Client: A phenylalanine sits at the end of a strand in my target site on the acyl-CoA thioester hydrolase YciA. How does my 92-residue minibinder meet it?

The target sequence: MNAVIKPNGELTLRTLAMPGDANAAGDIFGGWVMAQMDLSCGIRAAERARGRVVTAAVKEMAFALPVKIGDTLCIYTDIVKVGRTSMTLKVEAWAQRYLSHVMEKVTDAIFVMVALDSTGKPTPVPAE

The starting binder: SVEEKTKEIGEKIKEIAEKFGFKFSAHMGIGYDEKYGLQEVLIATLTKGEDELIVKVDAENREIKFYIDIKDVPEAIAIISDVFDMIRAVLS

Co-folded model of the target and the binder:
């Protein structure tokens, strides 16, 4: 019996995987999954920075399991480092399988987000 | 076979690298995975100027890891998407 693995971070986005985002075999395109992860990082980082942010880097990404049509994609985010203008987030994408309701981690990644001022230049992340 | 699929993946990663203007090199190495332990993996390195992408493919266990140092984030996502989708197709 393997240890129970639970999502790390805060649930930031839930979205249904639809046929339009899949190939003919029913596997969801990696680009769609990555787009959901990027959107989630934007939401979380913008809240932390109280303003505009941009994705400055994707450092690491690991794909372990496919996402299938009908799955609910659940994105969990955790801000693990705050630099002067940057925020580093660990991101986990989990699929809740349509019929079984089992949660399985499909992808994880590290994103770097940068806070921007009104002119689009990097700006210090505010204190909490 | 896993060996034949791994070779095909390497050749197709090279094609994708050329599409985006990256230089390509690859070798077989040993990767560690918490779930599967030590595994023989394909290690592909894509470079263009200061940009670098390392792709580690465990064809046996169908796991793919990307280590990304590409300044243009939309370009990085496009390359990763193409590589990921191709690998899934080969391994299906």
């Amino acid at each position: 019996m393997n240890a129970v693995i639970k999502p790390n971070g805060e649930l930031t986005l839930r979205t249904l995987a639809m046929p339009g985002d899949a190939n003919a075999a029913g596997d969801i395109f990696g680009g769609w999954v990555m787009a959901q992860m990027d959107l989630s990082c934007g939401i979380r980082a913008a809240e932390r920075a109280r303003g505009r942010v941009v994705t400055a880097a994707v450092k690491e990404m690991a794909f372990a399991l496919p996402v299938k049509i009908g799955d609910t994609l659940c994105i969990y985010t955790d801000i693990v480092k705050v630099g002067r203008t940057s925020m580093t987030l660990k991101v986990e994408a989990w699929a809740q399988r349509y019929l079984s309701h089992v949660m399985e981690k499909v992808t994880d990644a590290i994103f770097v987000m940068v806070a921007l001022d009104s002119t689009g230049k990097p700006t210090p992340v505010p204190a909490e | 076979s896993v060996e034949e699929k791994t070779k095909e993946i390497g050749e197709k990663i090279k094609e994708i690298a050329e599409k985006f203007g990256f230089k390509f090199s690859a070798h077989m190495g040993i990767g560690y995975d918490e779930k599967y332990g030590l595994q023989e993996v394909l290690i592909a390195t894509l470079t263009k100027g200061e940009d670098e992408l390392i792709v580690k493919v465990d064809a046996e266990n169908r796991e793919i890891k990307f280590y990304i140092d590409i300044k243009d984030v939309p370009e990085a996502i496009a390359i990763i998407s193409d590589v990921f989708d191709m690998i899934r197709a080969v391994l299906s």

Consultant: That is target Phe63. Binder strand 4 pairs with its strand through backbone hydrogen bonds to target Lys59, Met61 and Phe63, while binder helix 2 lies across target Thr55 to Ala57, Met34, Gly30 and Phe63. All the structures and outcomes we discuss are model predictions, untested by experiment.

Client: Binder Phe66 rests against target Met61 and Phe63, and binder Phe84 against target Gly30 and Phe63. If Phe66Asp/Phe84Tyr were made, would binding suffer?

Consultant: Yes, predicted binding would suffer badly, and no reliable complex emerges. Burying a carboxylate among hydrophobic side chains is a likely cause, though this variant doesn't separate the two substitutions.

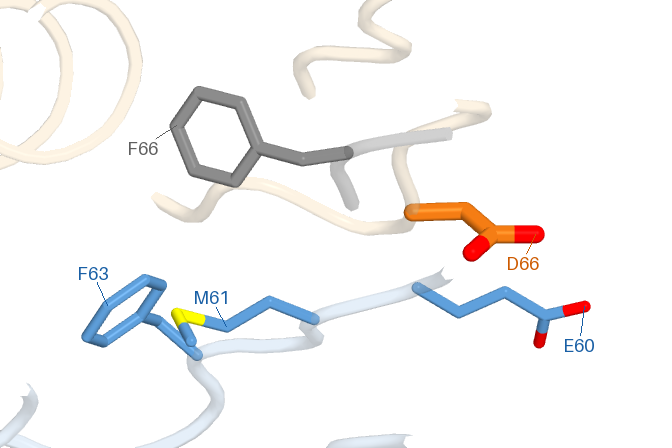
Phe66Asp is laid onto the earlier pose, with the old side chain gray, the new one orange, and target Glu60, Met61 and Phe63 blue. Each close-up shows one of several predicted models, with close polar atoms joined by dashes; a bond that most other predictions lack is treated as absent in the text.

Client: On helix 2, Val73 contacts target Thr55, Ala56 and Ala57, while Ser81 grazes target Gly30, Gly31 and Met34. Tell me what Val73Ser/Ser81Leu does to affinity.

Consultant: Lowers it sharply in the prediction, leaving the binder's placement uncertain. Serine may give up hydrophobic contact, or leucine may crowd the target's glycines, or both.

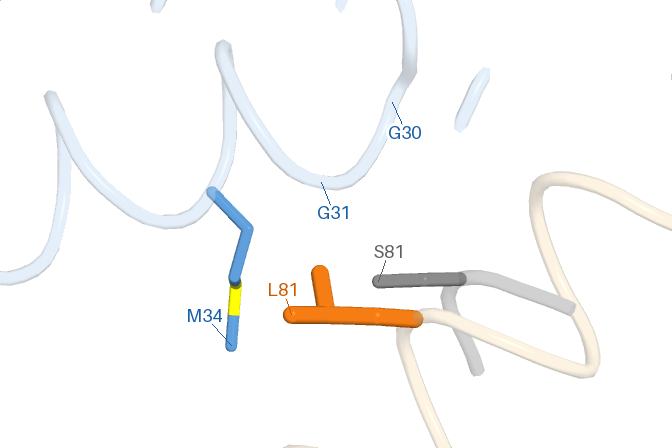
Ser81Leu is shown with target Gly30, Gly31 and Met34.

Client: Back to the strand 4 ring that lies against target Met61 and Phe63. Does binding get worse or better with Phe66Ile alone?

Consultant: Much worse, the model suggests, with no dependable docking. Isoleucine is hydrophobic and suits strands, so I infer that this spot needs the ring's reach and flat shape.

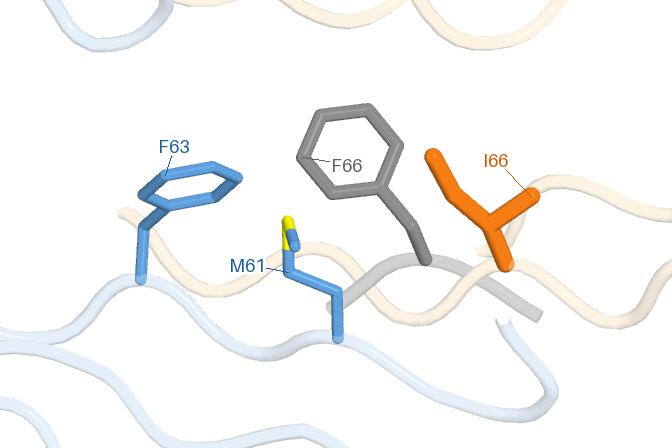
Phe66Ile is shown with target Met61 and Phe63.

Client: Asp85, on helix 2, hydrogen-bonds to the backbone of target Gly30. Tell me whether Asp85Phe affects binding.

Consultant: It seems to: predicted binding weakens greatly, and the binder finds no clear position. A carboxylate can accept a hydrogen bond from an exposed backbone amide. Phenylalanine cannot, and its bulk may add to the trouble.

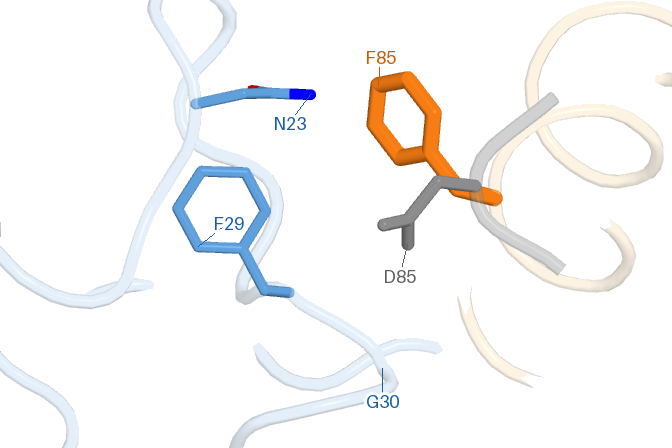
Asp85Phe is shown with target Asn23, Phe29 and Gly30.

Client: Ile68, on strand 4, nestles against target Val58, Lys59 and Glu60, and binder Ser81 skims the target's glycine pair. If we swap in Ile68Lys/Ser81Thr, does the binder hold on any differently?

Consultant: Yes, it is predicted to lose hold badly, with no trustworthy arrangement. Lysine may pack poorly and repel target Lys59, although threonine's extra methyl could also be responsible.

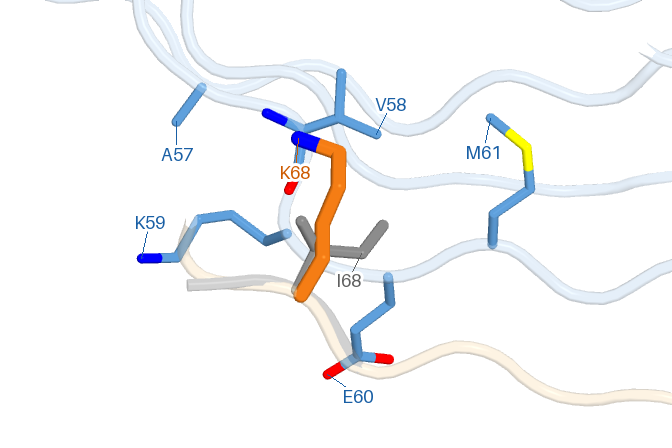
Ile68Lys is laid onto the earlier pose beside target Ala57 through Met61.

Client: Binder Phe84 touches target Gly30 and Phe63. Is the Phe84Val variant predicted to bind less well than the starting design?

Consultant: No, far better binding is predicted, and this becomes the current lead. Valine keeps the contact with target Phe63, which binder Ile80 now reaches too. Binder Arg88 gains a hydrogen bond to the backbone of target Leu65 and contact with Pro66, while binder Val73 leaves target Ala56. The helix may be settling into a better fit.

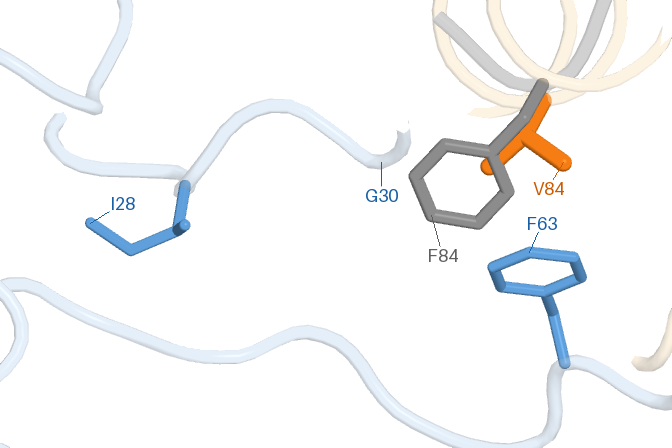
Phe84Val is shown with target Ile28, Gly30 and Phe63.

Client: Arg62, on strand 4, only brushes target Phe63 and Ala64. If Arg62Tyr were added to the current lead, would binding suffer?

Consultant: No, predicted binding would hold steady. Tyrosine makes equally little contact, probably because the position is peripheral. It isn't carried forward.

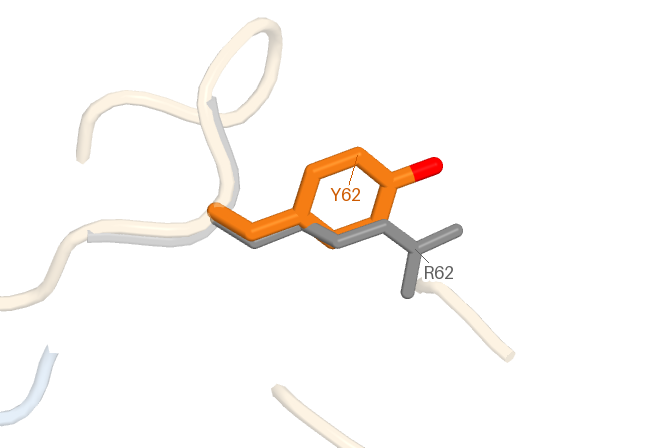
Arg62Tyr is shown with no target residue near enough to draw.

Client: Binder Arg88 now engages the backbone of target Leu65 and the ring of Pro66. What does Arg88Glu do to affinity?

Consultant: Lowers it steeply, as modelled. Both contacts go, and binder Lys65 comes away from target Ala62. The glutamate lies near target Asp27, so repulsion between the negative charges is a plausible cause.

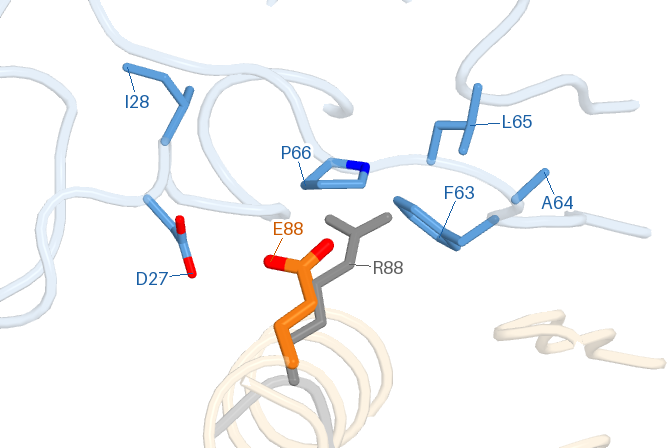
Arg88Glu is shown with target Asp27, Leu65 and Pro66 among its neighbors.

Client: Tyr67, on strand 4, leans on target Glu60, while binder Arg62 hardly reaches the target. Can you tell me whether binding gets worse or better with Arg62Gly/Tyr67Lys?

Consultant: Better, according to the prediction, so both join Val84 in the current lead. Gly62 stays marginal, and Lys67 only grazes target Lys59 and Glu60, so direct contacts don't explain the gain. Attraction to Glu60 might contribute, but neither substitution is isolated here.

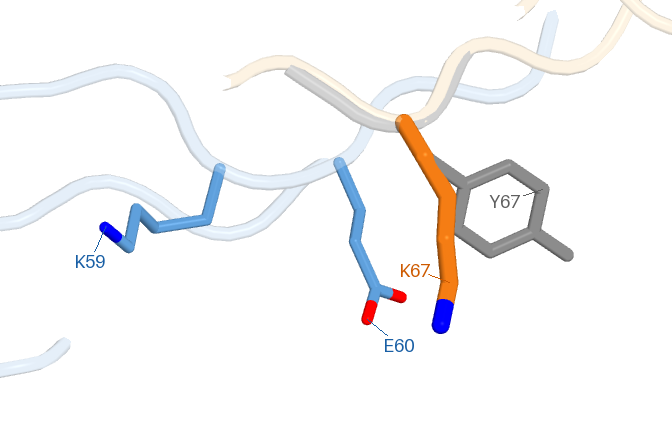
Tyr67Lys is shown with target Lys59 and Glu60.

Client: Binder Phe66 contacts target Met61 and Phe63, and Ile80, on helix 2, contacts target Met34 and Phe63. Tell me whether Phe66Ala/Ile80Gln affects binding.

Consultant: It seems to: computed binding weakens drastically, and no convincing complex forms. One substitution removes the ring and the other adds a polar amide, so together they probably leave the target's hydrophobic patch poorly covered.

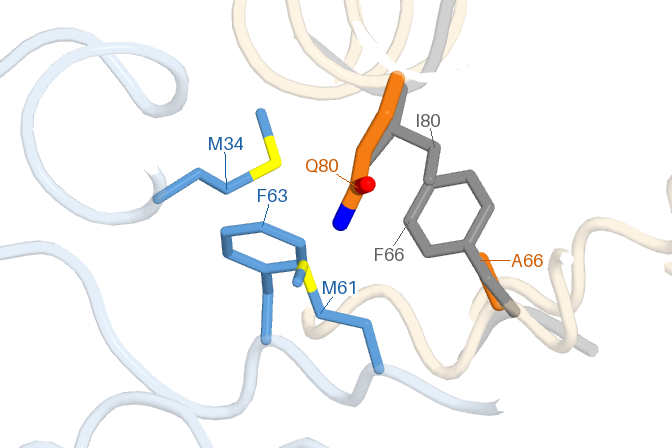
Phe66Ala/Ile80Gln is laid onto the earlier pose beside target Met34, Met61 and Phe63.

Client: On strand 4, Glu63 lightly touches target Phe63 and Ala64, and Lys65 rests on target Ala62. With Glu63Tyr/Lys65Arg, does the binder hold on any differently?

Consultant: Not really; the predicted hold is about the same. Tyrosine settles against target Phe63 and Ala64, while arginine only skims target Met61 and Ala62. A gain may offset a loss, or neither may matter much. Neither is kept.

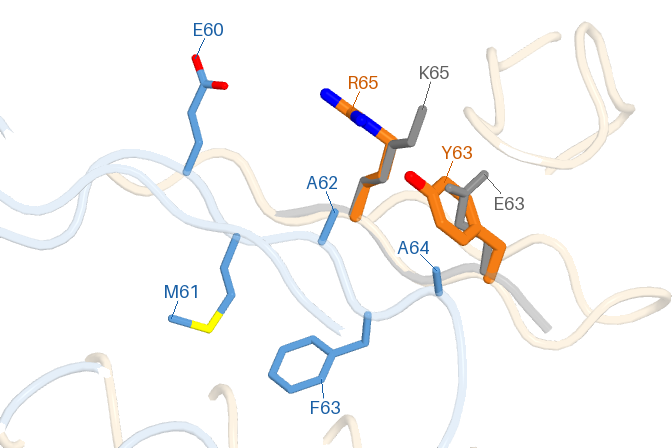
Glu63Tyr/Lys65Arg is shown with target Glu60 through Ala64.

Client: Given binder Arg88's contacts with target Leu65 and Pro66, is the Arg88Tyr variant expected to bind less well than the current lead?

Consultant: No, comparable binding is expected, and Arg88 stays. Tyrosine loses the hydrogen bond but still lies against target Pro66, and binder Val73 regains target Ala56. That bond therefore looks dispensable, which supports charge as the trouble with glutamate.

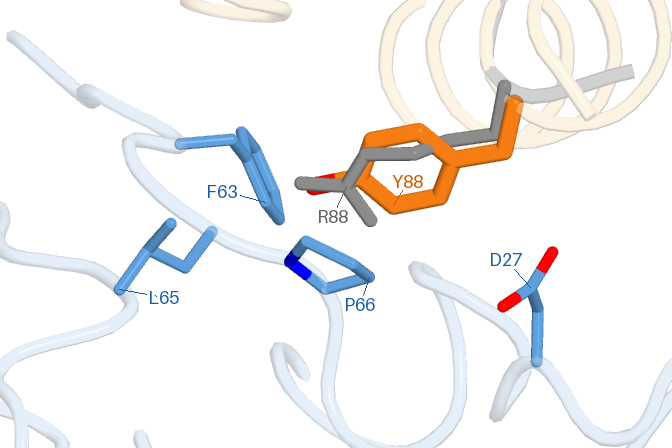
Arg88Tyr is shown with target Asp27, Phe63, Leu65 and Pro66.

Client: Binder Gly62 scarcely meets target Phe63 and Ala64. If Gly62Leu were made, would binding suffer?

Consultant: No, it would be expected to hold steady, and Gly62 stays. Leucine adds no real contact. This position seems indifferent to its side chain, hinting that Tyr67Lys matters more in the earlier pair.

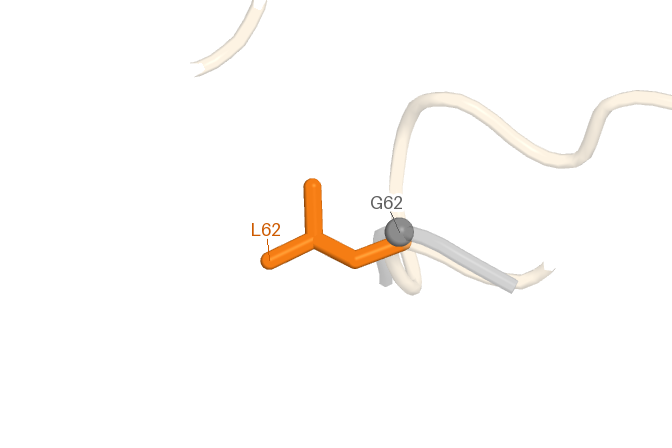
Gly62Leu is shown with no target residue near enough to draw.

Client: In the current lead, binder Val73 sits against target Ala57. Tell me what Val73Arg does to affinity.

Consultant: Lowers it, by prediction. Arginine contacts target Thr55 instead, and although binder Glu63 picks up target Ala64, binder Ile77 loses target Met34. The long, charged side chain may nudge this end of the helix out of place.

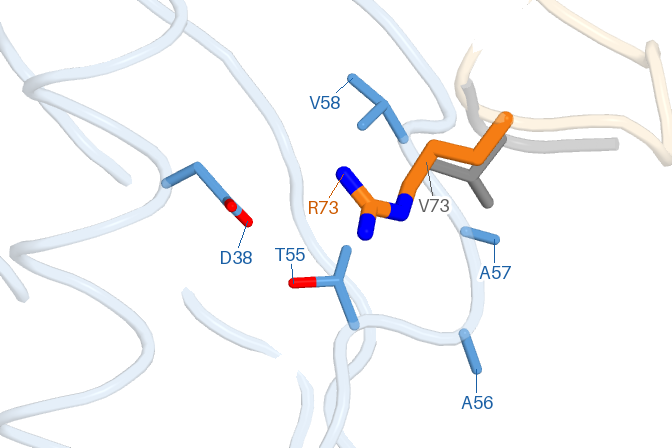
Val73Arg is shown with target Asp38 and Thr55 through Val58.

Client: Binder Ile80 spans target Met34 and Phe63, while binder Glu63 sits at the fringe by target Ala64. Is binding worse or better with Glu63Leu/Ile80Tyr?

Consultant: Far worse, the model indicates. Leu63 contacts target Ala64, Tyr80 trades target Phe63 for Met61, and binder Val73 gains target Thr55 and Ala56. However, binder Phe66 loses target Phe63, binder Ile68 loses target Glu60, and binder Arg88 loses its hydrogen bond. I suspect the bulky tyrosine disrupts the central packing, though leucine may share the blame.

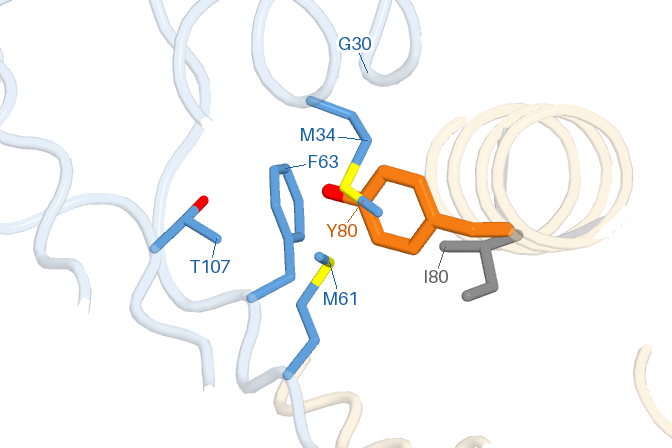
Ile80Tyr is shown with target Gly30, Met34, Met61, Phe63 and Thr107.

Client: Binder Ile68 fits against target Val58, Lys59 and Glu60, and pairs with the Lys59 backbone. Does Ile68His affect binding?

Consultant: It seems to: modelled binding weakens severely. Histidine keeps the pairing, touches target Val58 and even hydrogen-bonds to its backbone, but no longer packs against Lys59 or Glu60. Binder Val73 shifts from target Ala57 to Ala56, and binder Ile80 gains target Met61. The new polar bond apparently can't replace isoleucine's hydrophobic fit.

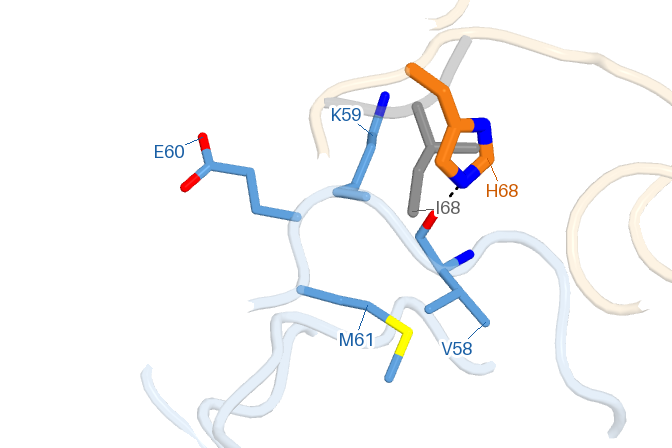
Ile68His is shown with target Val58 through Met61.

Client: Binder Val84 contacts target Phe63. Is Val84Tyr predicted to give weaker binding than the current lead?

Consultant: No, comparable binding is predicted, so valine stays. Tyrosine touches target Gly30 and Phe63, and binder Arg88 exchanges its bond to target Leu65 for a salt bridge with target Asp27. Since tyrosine fits, size alone can't explain valine's advantage over phenylalanine. Both valine and tyrosine come with an engaged Arg88, so the seating of the helix may matter more.

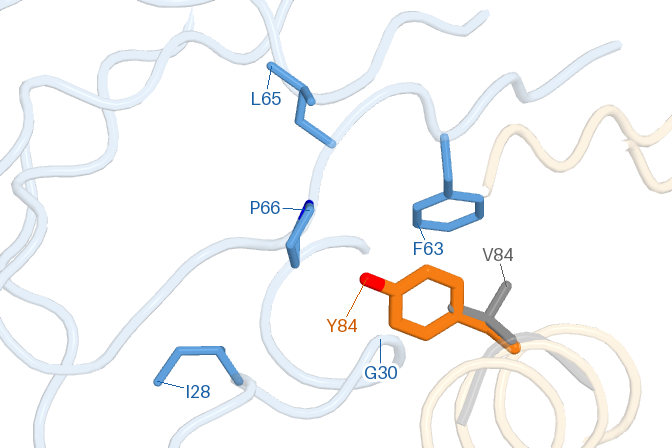
Val84Tyr is shown with target Ile28, Gly30, Phe63, Leu65 and Pro66.

Client: Which design ranks best overall?

Consultant: The one carrying Arg62Gly/Tyr67Lys/Phe84Val. It is predicted to bind far better than the start, with a confidently modelled interface.

Its sequence: SVEEKTKEIGEKIKEIAEKFGFKFSAHMGIGYDEKYGLQEVLIATLTKGEDELIVKVDAENGEIKFKIDIKDVPEAIAIISDVVDMIRAVLS

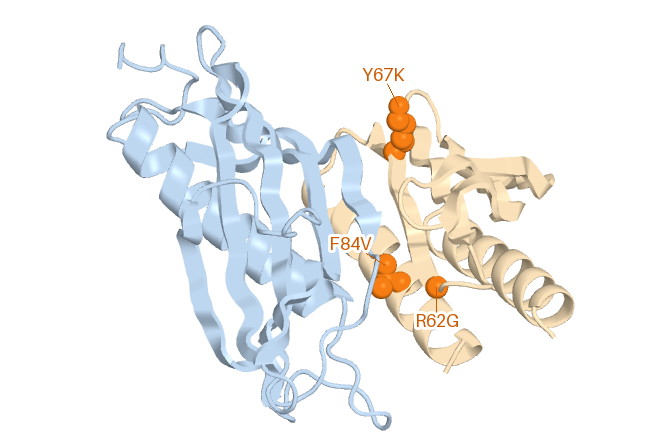
The whole final complex shows the target in pale blue, the binder in pale orange, and side chains that differ from the start as orange spheres.

Client: So what does this target want from a binder?

Consultant: The predictions favor a paired strand beside a closely fitted hydrophobic patch. Binder Ile64, Phe66 and Ile68 make backbone hydrogen bonds with target Phe63, Met61 and Lys59, respectively. Among the side chains compared, phenylalanine is favored at binder position 66 and isoleucine at 68.

On helix 2, the favored design puts aliphatic side chains at 73, 77 and 80, covering target Ala57, Met34 and Phe63, and either valine or tyrosine serves at 84. Binder Ser81 and Asp85 supply small polar groups that hydrogen-bond to the backbone of target Gly31 and Gly30. The evidence at 80 and 81 comes only from paired substitutions, and 77 is never varied. Arginine or tyrosine at 88 covers target Pro66, lysine at 67 may help near target Glu60, and binder position 62 is tolerant.

On the binder, the predictions argue against removing the ring at 66, putting polar side chains at 68, or placing arginine at 73, phenylalanine at 85 or probably a bulky ring at 80. They also disfavor a negative charge at 88, beside target Asp27.